The binder covers a largely hydrophobic stretch of its target, a carrier domain-containing protein from Gemmataceae. Valines and an isoleucine line one helix, a phenylalanine and another isoleucine sit on a nearby helical segment, and charged side chains dot the surroundings.

Target sequence: MSSYAVYVGVGLLVSLYLLAKWRRRMFEEQFPPISDAEFLALCTPGTDPKVALKVRRIVADHFAVEYERVYPSTRFIEDLGAD

The starting design is a helical minibinder of 77 residues: NKKKREKKLKKIFLKIFKKVAEDEDDPEEAEEKTLNIFKGFVDEEDLELIIKEIENKMKIIMKKFIKKKKKKKKKKN

Structure prediction before any mutation:
């Protein structure tokens, strides 16, 4: 492996790491922590509260994000990176 | 990659459905409740993909899951 290939590989890994940290920081700024009560208040009227909170936990666990940062408007692909 | 995205959406949809089905024995009602919540997390294009998959194969899986759950309840009683 040439010296140039090692430098390119390391540079790419560092760039991917910084991009991941930037995306995480953006997510944290867009979705500050909210309580269950605030989450339910943002839900569409008529939503079953028990079901909504069960879903909140499933989404948090599935995408490995903080439970408190899951909003009813959080998007799986755009916000949580399910691409 | 549309197929990769579809696969991920199916996984999370079924996880939500299984949780909803804990308190709902009617597969049609459990599906409806799951869709109503799921649509808040996806755009209309991705929602349409999931609806098509439900019409094809996922309905069978969802009905089998509820049938298994009912058998487990009966066995415990």
């Amino acid at each position: 492996m040439s010296s140039y290939a090692v430098y390119v590989g390391v540079g790419l890994l560092v760039s991917l790491y910084l991009l991941a940290k930037w995306r995480r920081r953006m997510f944290e700024e867009q979705f500050p922590p909210i309580s269950d009560a605030e989450f339910l208040a943002l839900c569409t009227p008529g939503t079953d509260p028990k079901v909504a909170l069960k879903v909140r936990r499933i989404v948090a666990d599935h995408f490995a994000v903080e439970y408190e940062r899951v909003y009813p408007s959080t998007r799986f692909i755009e916000d949580l990176g399910a691409d | 990659n549309k197929k990769k995205r579809e696969k991920k959406l199916k996984k999370i949809f079924l996880k939500i459905f299984k949780k909803v089905a804990e308190d709902e024995d009617d597969p049609e009602e459990a599906e409806e409740k799951t869709l109503n919540i799921f649509k808040g997390f996806v755009d209309e294009e991705d929602l349409e993909l999931i609806i098509k998959e439900i019409e094809n194969k996922m309905k069978i899986i969802m009905k089998k899951f509820i049938k298994k759950k009912k058998k487990k309840k009966k066995k415990k009683n």

All structures and binding outcomes here are computed predictions, with no affinity measurements behind them. Each variant is built on and compared with the best design so far, called the parent sequence.

## Variant 1: Lys15 and Val42

Changing binder lysine 15 to asparagine and valine 42 to tyrosine greatly reduces predicted binding. In the parent sequence, Lys15 on the first helix lies against target Ile58 and hydrogen-bonds to target His62. Val42, in a loop, touches target Phe76 and makes a backbone hydrogen bond to target Arg75. The variant has no reliable bound structure, so either mutation could be responsible, and neither is kept.

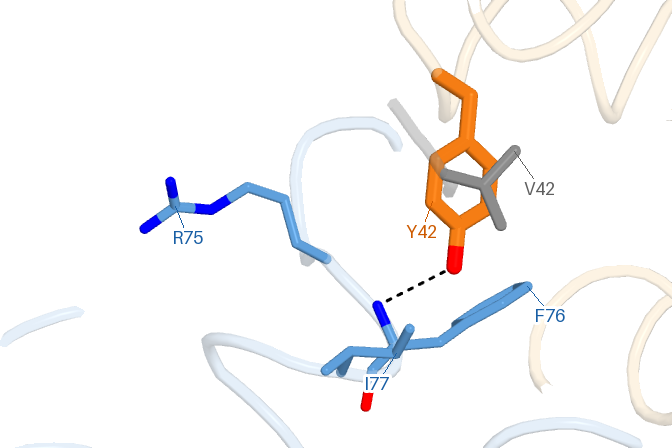
Binder valine 42 to tyrosine, with the old side chain in gray, the new one in orange, and target Arg75, Phe76 and Ile77 in blue. Dashes in these pictures mark polar contacts in a single prediction; the text counts only contacts that most of the models share.

## Variant 2: Asp43

Mutating binder aspartate 43 to serine gives a better predicted binder. The aspartate, in the loop after the second helix, holds a negative charge close to target Glu78. Serine is neutral and only grazes target Arg75, so relief of charge repulsion is the likely benefit. Binder Ile12 also gains a contact with target Phe63, and binder Phe41 with target Val70. Ser43 joins the parent sequence.

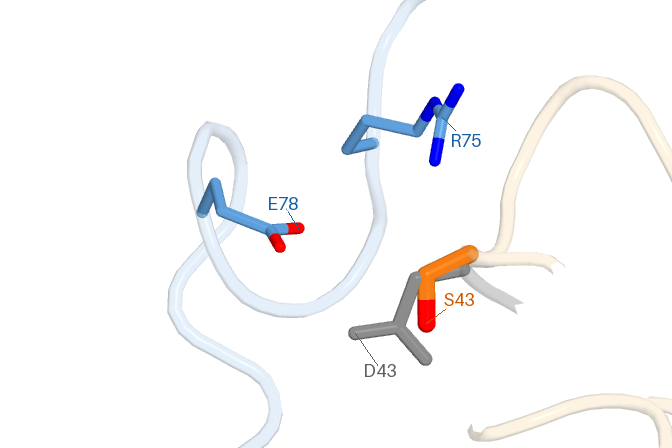
Binder aspartate 43 to serine, beside target Arg75 and Glu78.

## Variant 3: Ser43

With binder serine 43 changed to threonine, predicted binding is essentially unchanged. Threonine brushes target Arg75 and Glu78, while the newly gained contacts with target Phe63 and Val70 disappear, as does binder Gly40's backbone hydrogen bond to target Arg75. This suggests that removing the charge matters more than those contacts. Serine stays.

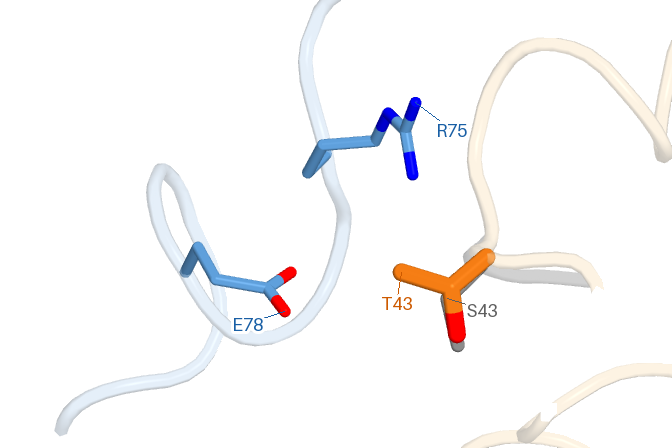
Binder serine 43 to threonine, with target Arg75 and Glu78.

## Variant 4: Phe41 and Asp46

A binder with phenylalanine 41 changed to tryptophan and aspartate 46 to asparagine ranks far lower. Phe41, at the end of the second helix, nestles among target Val55, Val59, Val70 and Phe76, sharing a backbone hydrogen bond with the last. Asp46, on the third helix, hardly reaches target Ile77. Tryptophan may be too large for the pocket, but with two mutations and no dependable model of the complex, that is an inference. Both are dropped.

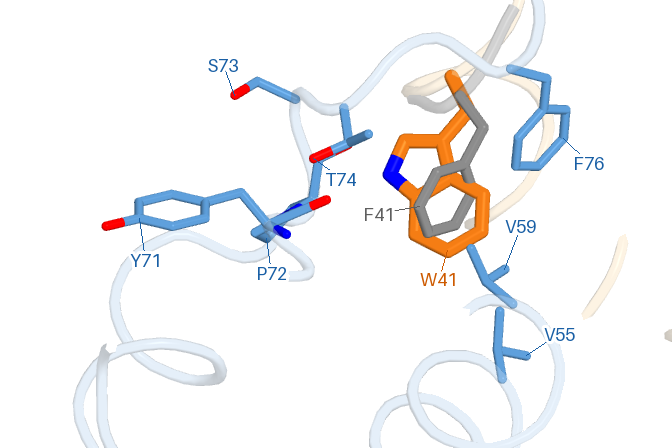
Binder phenylalanine 41 to tryptophan, among target residues including Val55, Val59 and Phe76.

## Variant 5: Val42

On its own, binder valine 42 to arginine makes a much poorer predicted binder, which cannot be placed on the target with confidence. Valine offers a compact hydrophobic surface to target Phe76, and its backbone bonds to target Arg75. A long, positively charged side chain probably suits neither the aromatic ring nor the neighboring positive charge. The parent sequence keeps valine.

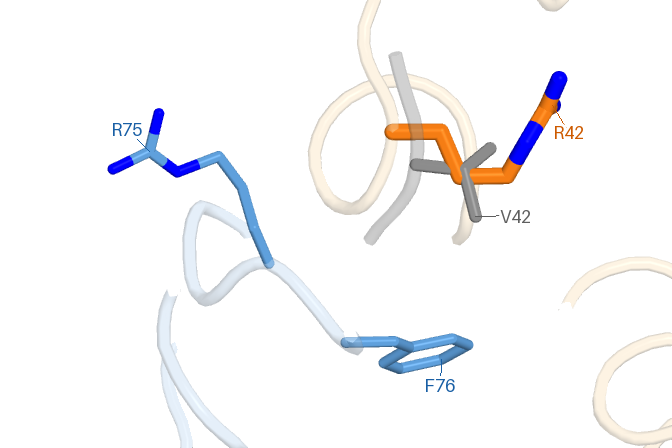
Binder valine 42 to arginine, next to target Arg75 and Phe76.

## Variant 6: Ile16 and Phe41

Taking binder isoleucine 16 to valine and phenylalanine 41 to serine sharply reduces predicted binding. Ile16, on the first helix, normally rests on target Val55 and Ile58, while Phe41 fills the pocket beside target Phe76. Both mutations remove hydrophobic bulk, and serine adds a polar group to an oily site. Lost packing is a plausible cause, though the variant's placement is too uncertain to confirm it. Neither is carried forward.

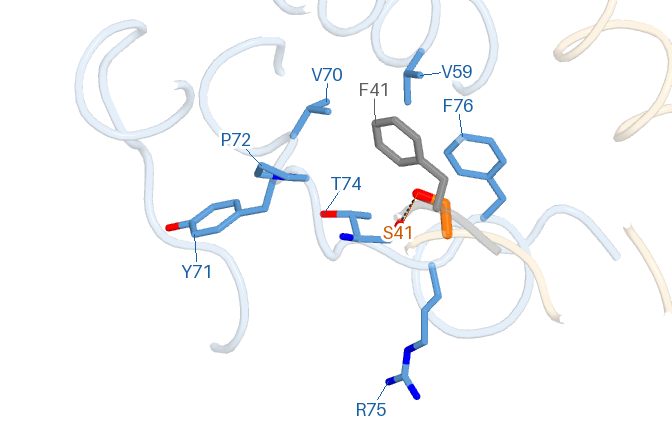
Binder phenylalanine 41 to serine, with target residues including Val59, Val70 and Phe76.

## Variant 7: Lys19 and Val42

Binder lysine 19 to tryptophan, paired with valine 42 to isoleucine, ranks much lower. On the first helix, Trp19 lies against target Lys54 and Ile58 but lacks the backbone hydrogen bond that joins Lys19 to target Lys54. Ile42 keeps valine's contacts. Hydrogen bonds from binder Lys8 to target Asp83 and binder Lys15 to target His62 also vanish, hinting that added bulk at one site or both shifts the first helix. The pair is discarded.

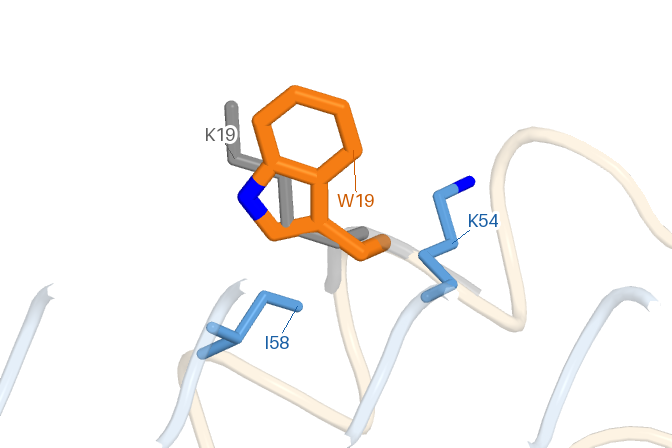
Binder lysine 19 to tryptophan, alongside target Lys54 and Ile58.

## Variant 8: Gly40

Switching binder glycine 40 to tryptophan leaves predicted binding about the same. This second-helix glycine makes a backbone hydrogen bond to target Arg75, whereas tryptophan reaches target Cys43, Thr47 and Pro72. Binder Ile37 gains a contact, but binder Lys8, Ile12 and Val20 lose some packing, so the changes may cancel out. Glycine remains.

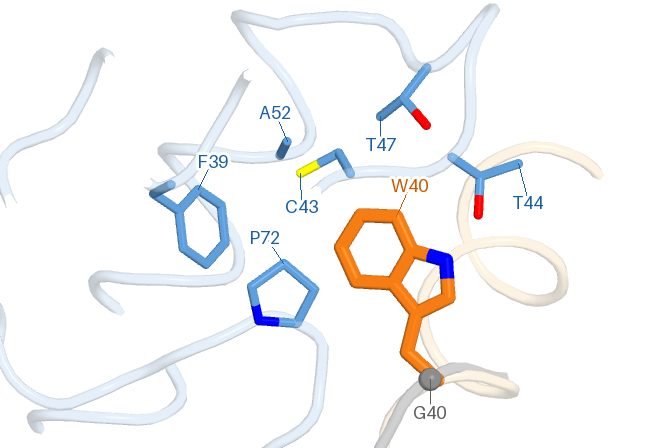
Binder glycine 40 to tryptophan, with target residues including Cys43, Thr47 and Pro72.

## Variant 9: Lys15 and Phe41

Together, binder lysine 15 to phenylalanine and phenylalanine 41 to methionine improve predicted binding. Phe15 gives up lysine's hydrogen bond to target His62 and lays its ring against that histidine and target Ile58. Met41 retains target Val59, Phe76 and the backbone hydrogen bond, exchanging target Val55 and Val70 for Thr74.

Binder Ile16 now reaches target Phe76, although binder Val42 loses its bond to target Arg75. A broader nonpolar face at 15 and a flexible pocket filler at 41 could each help, but their effects cannot be separated. Both enter the parent sequence.

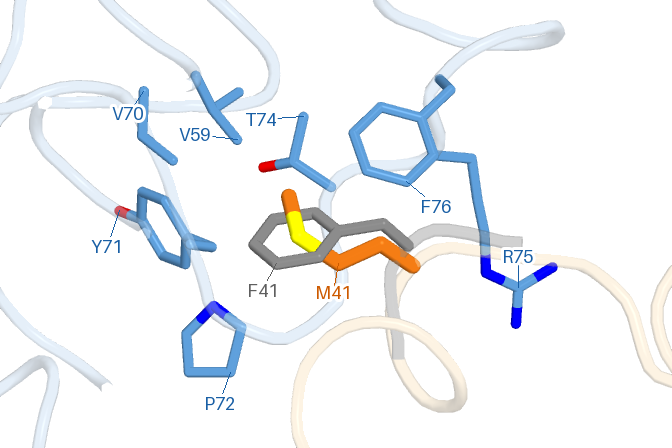
Binder phenylalanine 41 to methionine, among target residues including Val59, Thr74 and Phe76.

## Variant 10: Leu9

Binder leucine 9 to aspartate yields a far poorer predicted binder. From the first helix, leucine presses against target Phe76 and Ile77, which the shorter aspartate scarcely reaches. Putting a charge beside these hydrophobic groups probably adds to the cost of lost packing. A new salt bridge from binder Arg5 to target Glu78 does not compensate, and leucine stays.

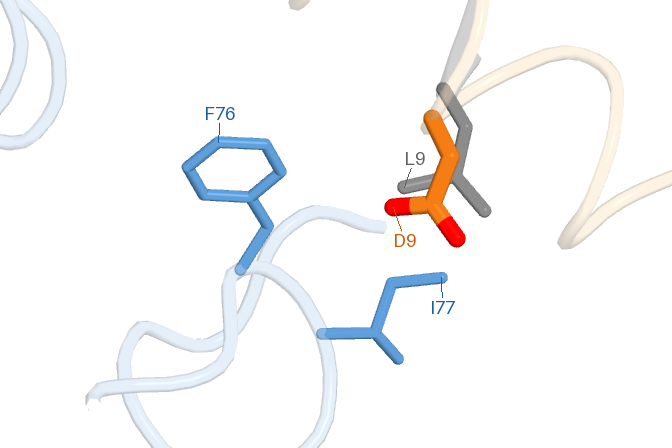
Binder leucine 9 to aspartate, beside target Phe76 and Ile77.

## Variant 11: Val20 and Asp23

When binder valine 20 goes to leucine and aspartate 23 to tyrosine, predicted binding is strongly reduced. Both sit on the first helix. Leu20 adds target Lys54 and Val55 to valine's contact with target Val51. Tyr23 still touches target Lys54 but cannot form aspartate's salt bridge with it, and binder Ile16 loses target Ile58. The missing charge pair, crowding, or both may be responsible. Neither mutation is kept.

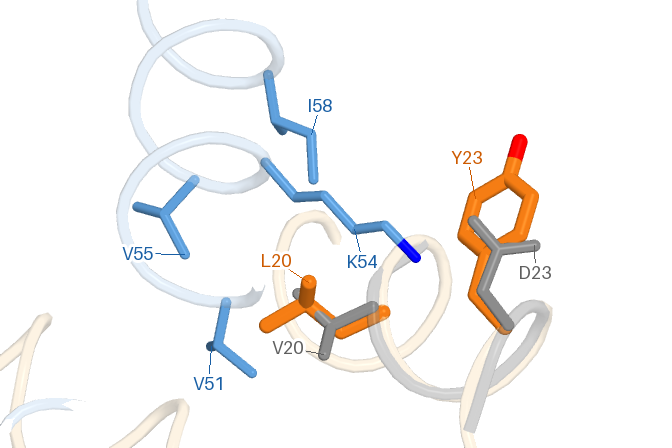
Binder valine 20 to leucine and aspartate 23 to tyrosine, with target Val51, Lys54, Val55 and Ile58.

## Variant 12: Lys33 and Asp46

The combination of binder lysine 33 to methionine and aspartate 46 to glutamate ranks far lower. Lys33, on the second helix, touches target Val51 and forms a salt bridge with target Asp48, which methionine cannot do. Asp46 lies near target Glu78, and glutamate preserves that like charge. Losing the bridge is a reasonable suspect, but there is no trustworthy bound structure to check. The parent sequence stands.

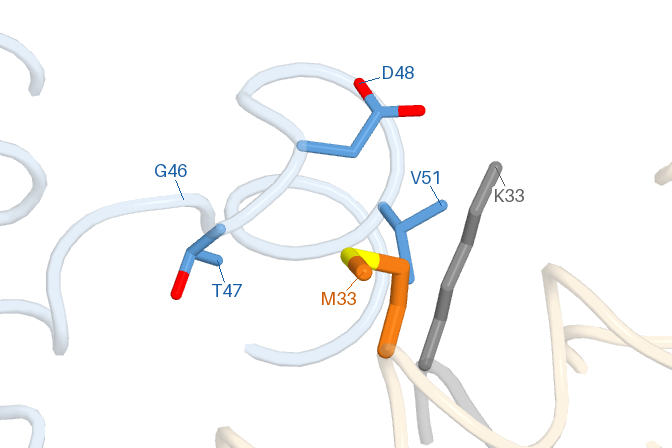
Binder lysine 33 to methionine, near target Gly46, Thr47, Asp48 and Val51.

## Variant 13: Ile16

Binder isoleucine 16 to leucine ranks about level with the parent sequence. Leucine keeps the contacts with target Val55 and Ile58 and loses the one with target Phe76. An equally sized hydrophobic side chain seems sufficient here despite its different branching. Isoleucine is retained.

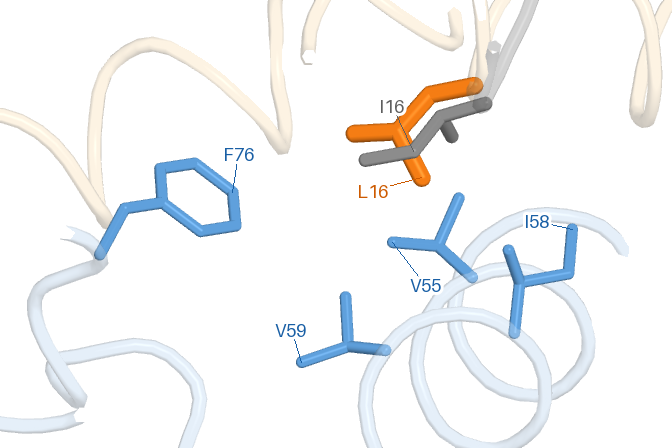
Binder isoleucine 16 to leucine, with target Val55, Ile58, Val59 and Phe76.

## Variant 14: Leu9 and Lys33

Changing binder leucine 9 to isoleucine and lysine 33 to arginine produces a poorer predicted binder. Ile9 touches target Ile77 but no longer Phe76. Arg33 stays against target Asp48 and Val51 without forming the salt bridge. Although binder Arg5 gains a bridge to target Glu78, each conservative swap loses an interaction, suggesting that geometry matters at one or both positions. Neither is adopted.

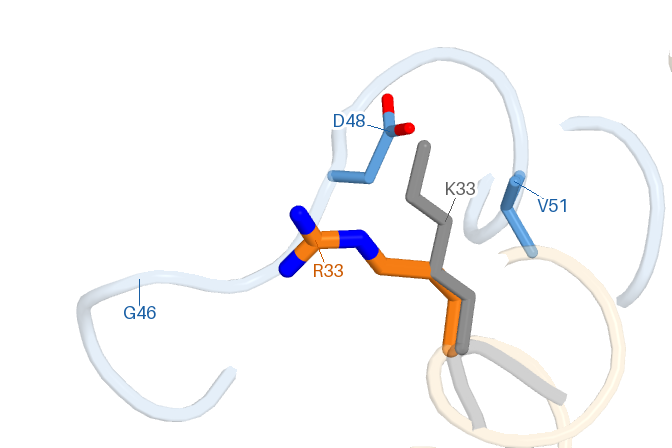
Binder lysine 33 to arginine, near target Gly46, Asp48 and Val51.

## Variant 15: Ile37

After a change of binder isoleucine 37 to methionine, predicted binding holds roughly steady. This second-helix position keeps target Ala52 and Val55 while trading target Thr47 and Val51 for Phe39. One set of largely nonpolar contacts apparently substitutes for another. The parent sequence keeps isoleucine.

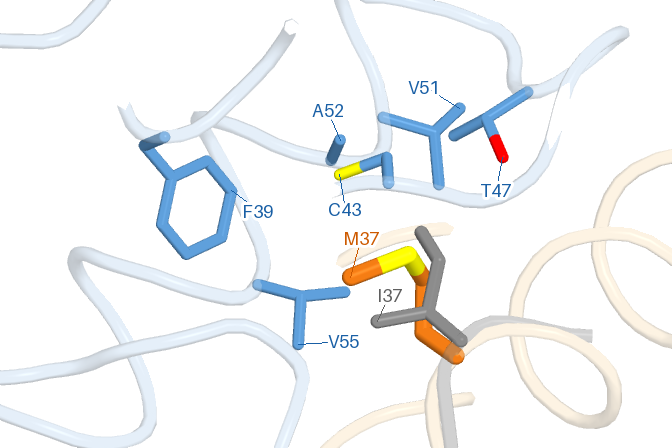
Binder isoleucine 37 to methionine, among target residues including Phe39, Val51, Ala52 and Val55.

## Variant 16: Leu49 and Ile61

With binder leucine 49 mutated to glutamate and isoleucine 61 to valine, the design ranks higher. Both positions are on the third helix, and neither has a persistent contact with the target before or after, so the interface does not explain the gain. Both mutations are carried forward.

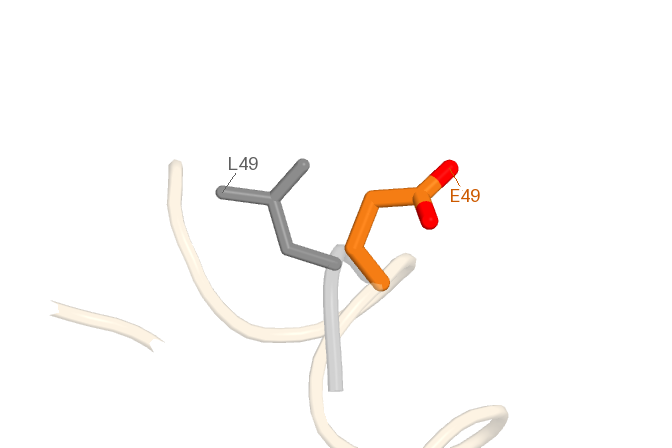
Binder leucine 49 to glutamate, with no target residue near enough to show.

## The resulting design

Variant 16 is the best design overall and a far better predicted binder than the starting one. It carries lysine 15 to phenylalanine, phenylalanine 41 to methionine, aspartate 43 to serine, leucine 49 to glutamate and isoleucine 61 to valine, and its interface is modelled with confidence.

Final sequence: NKKKREKKLKKIFLFIFKKVAEDEDDPEEAEEKTLNIFKGMVSEEDLEEIIKEIENKMKIVMKKFIKKKKKKKKKKN

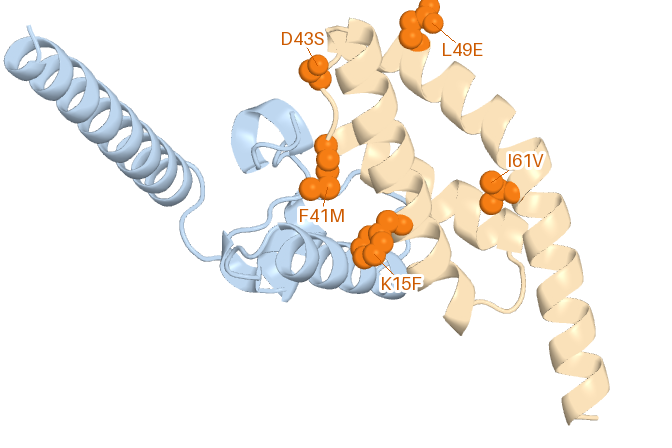
The whole final complex, with the target in pale blue, the binder in pale orange and side chains that differ from the start as orange spheres.

## What this target wants

The predictions favor hydrophobic cover over target Val51, Val55, Ile58, Val59, Phe76 and Ile77. Target Phe76 is the hub, surrounded by binder Leu9, Ile12, Ile16, Phe38, Met41 and Val42. Binder position 41 accepts phenylalanine or methionine, with methionine favored in combination with Phe15. Leucine is preferred at 9 and valine at 42, while 16 also tolerates leucine, 37 methionine and 40 even tryptophan.

Around that core, the predictions favor complementary charges: binder Asp23 opposite target Lys54, and binder Lys33 opposite target Asp48. Binder position 43, near target Glu78, does better with a small neutral residue than with aspartate.

The clearest things to avoid in the binder are aspartate at 9 and arginine at 42, each of which alone greatly reduces predicted binding. Variants that break either of those salt bridges, enlarge Val42 in other ways, or put tryptophan or serine at 41 also rank lower, though each of those carries a second mutation that may share the blame.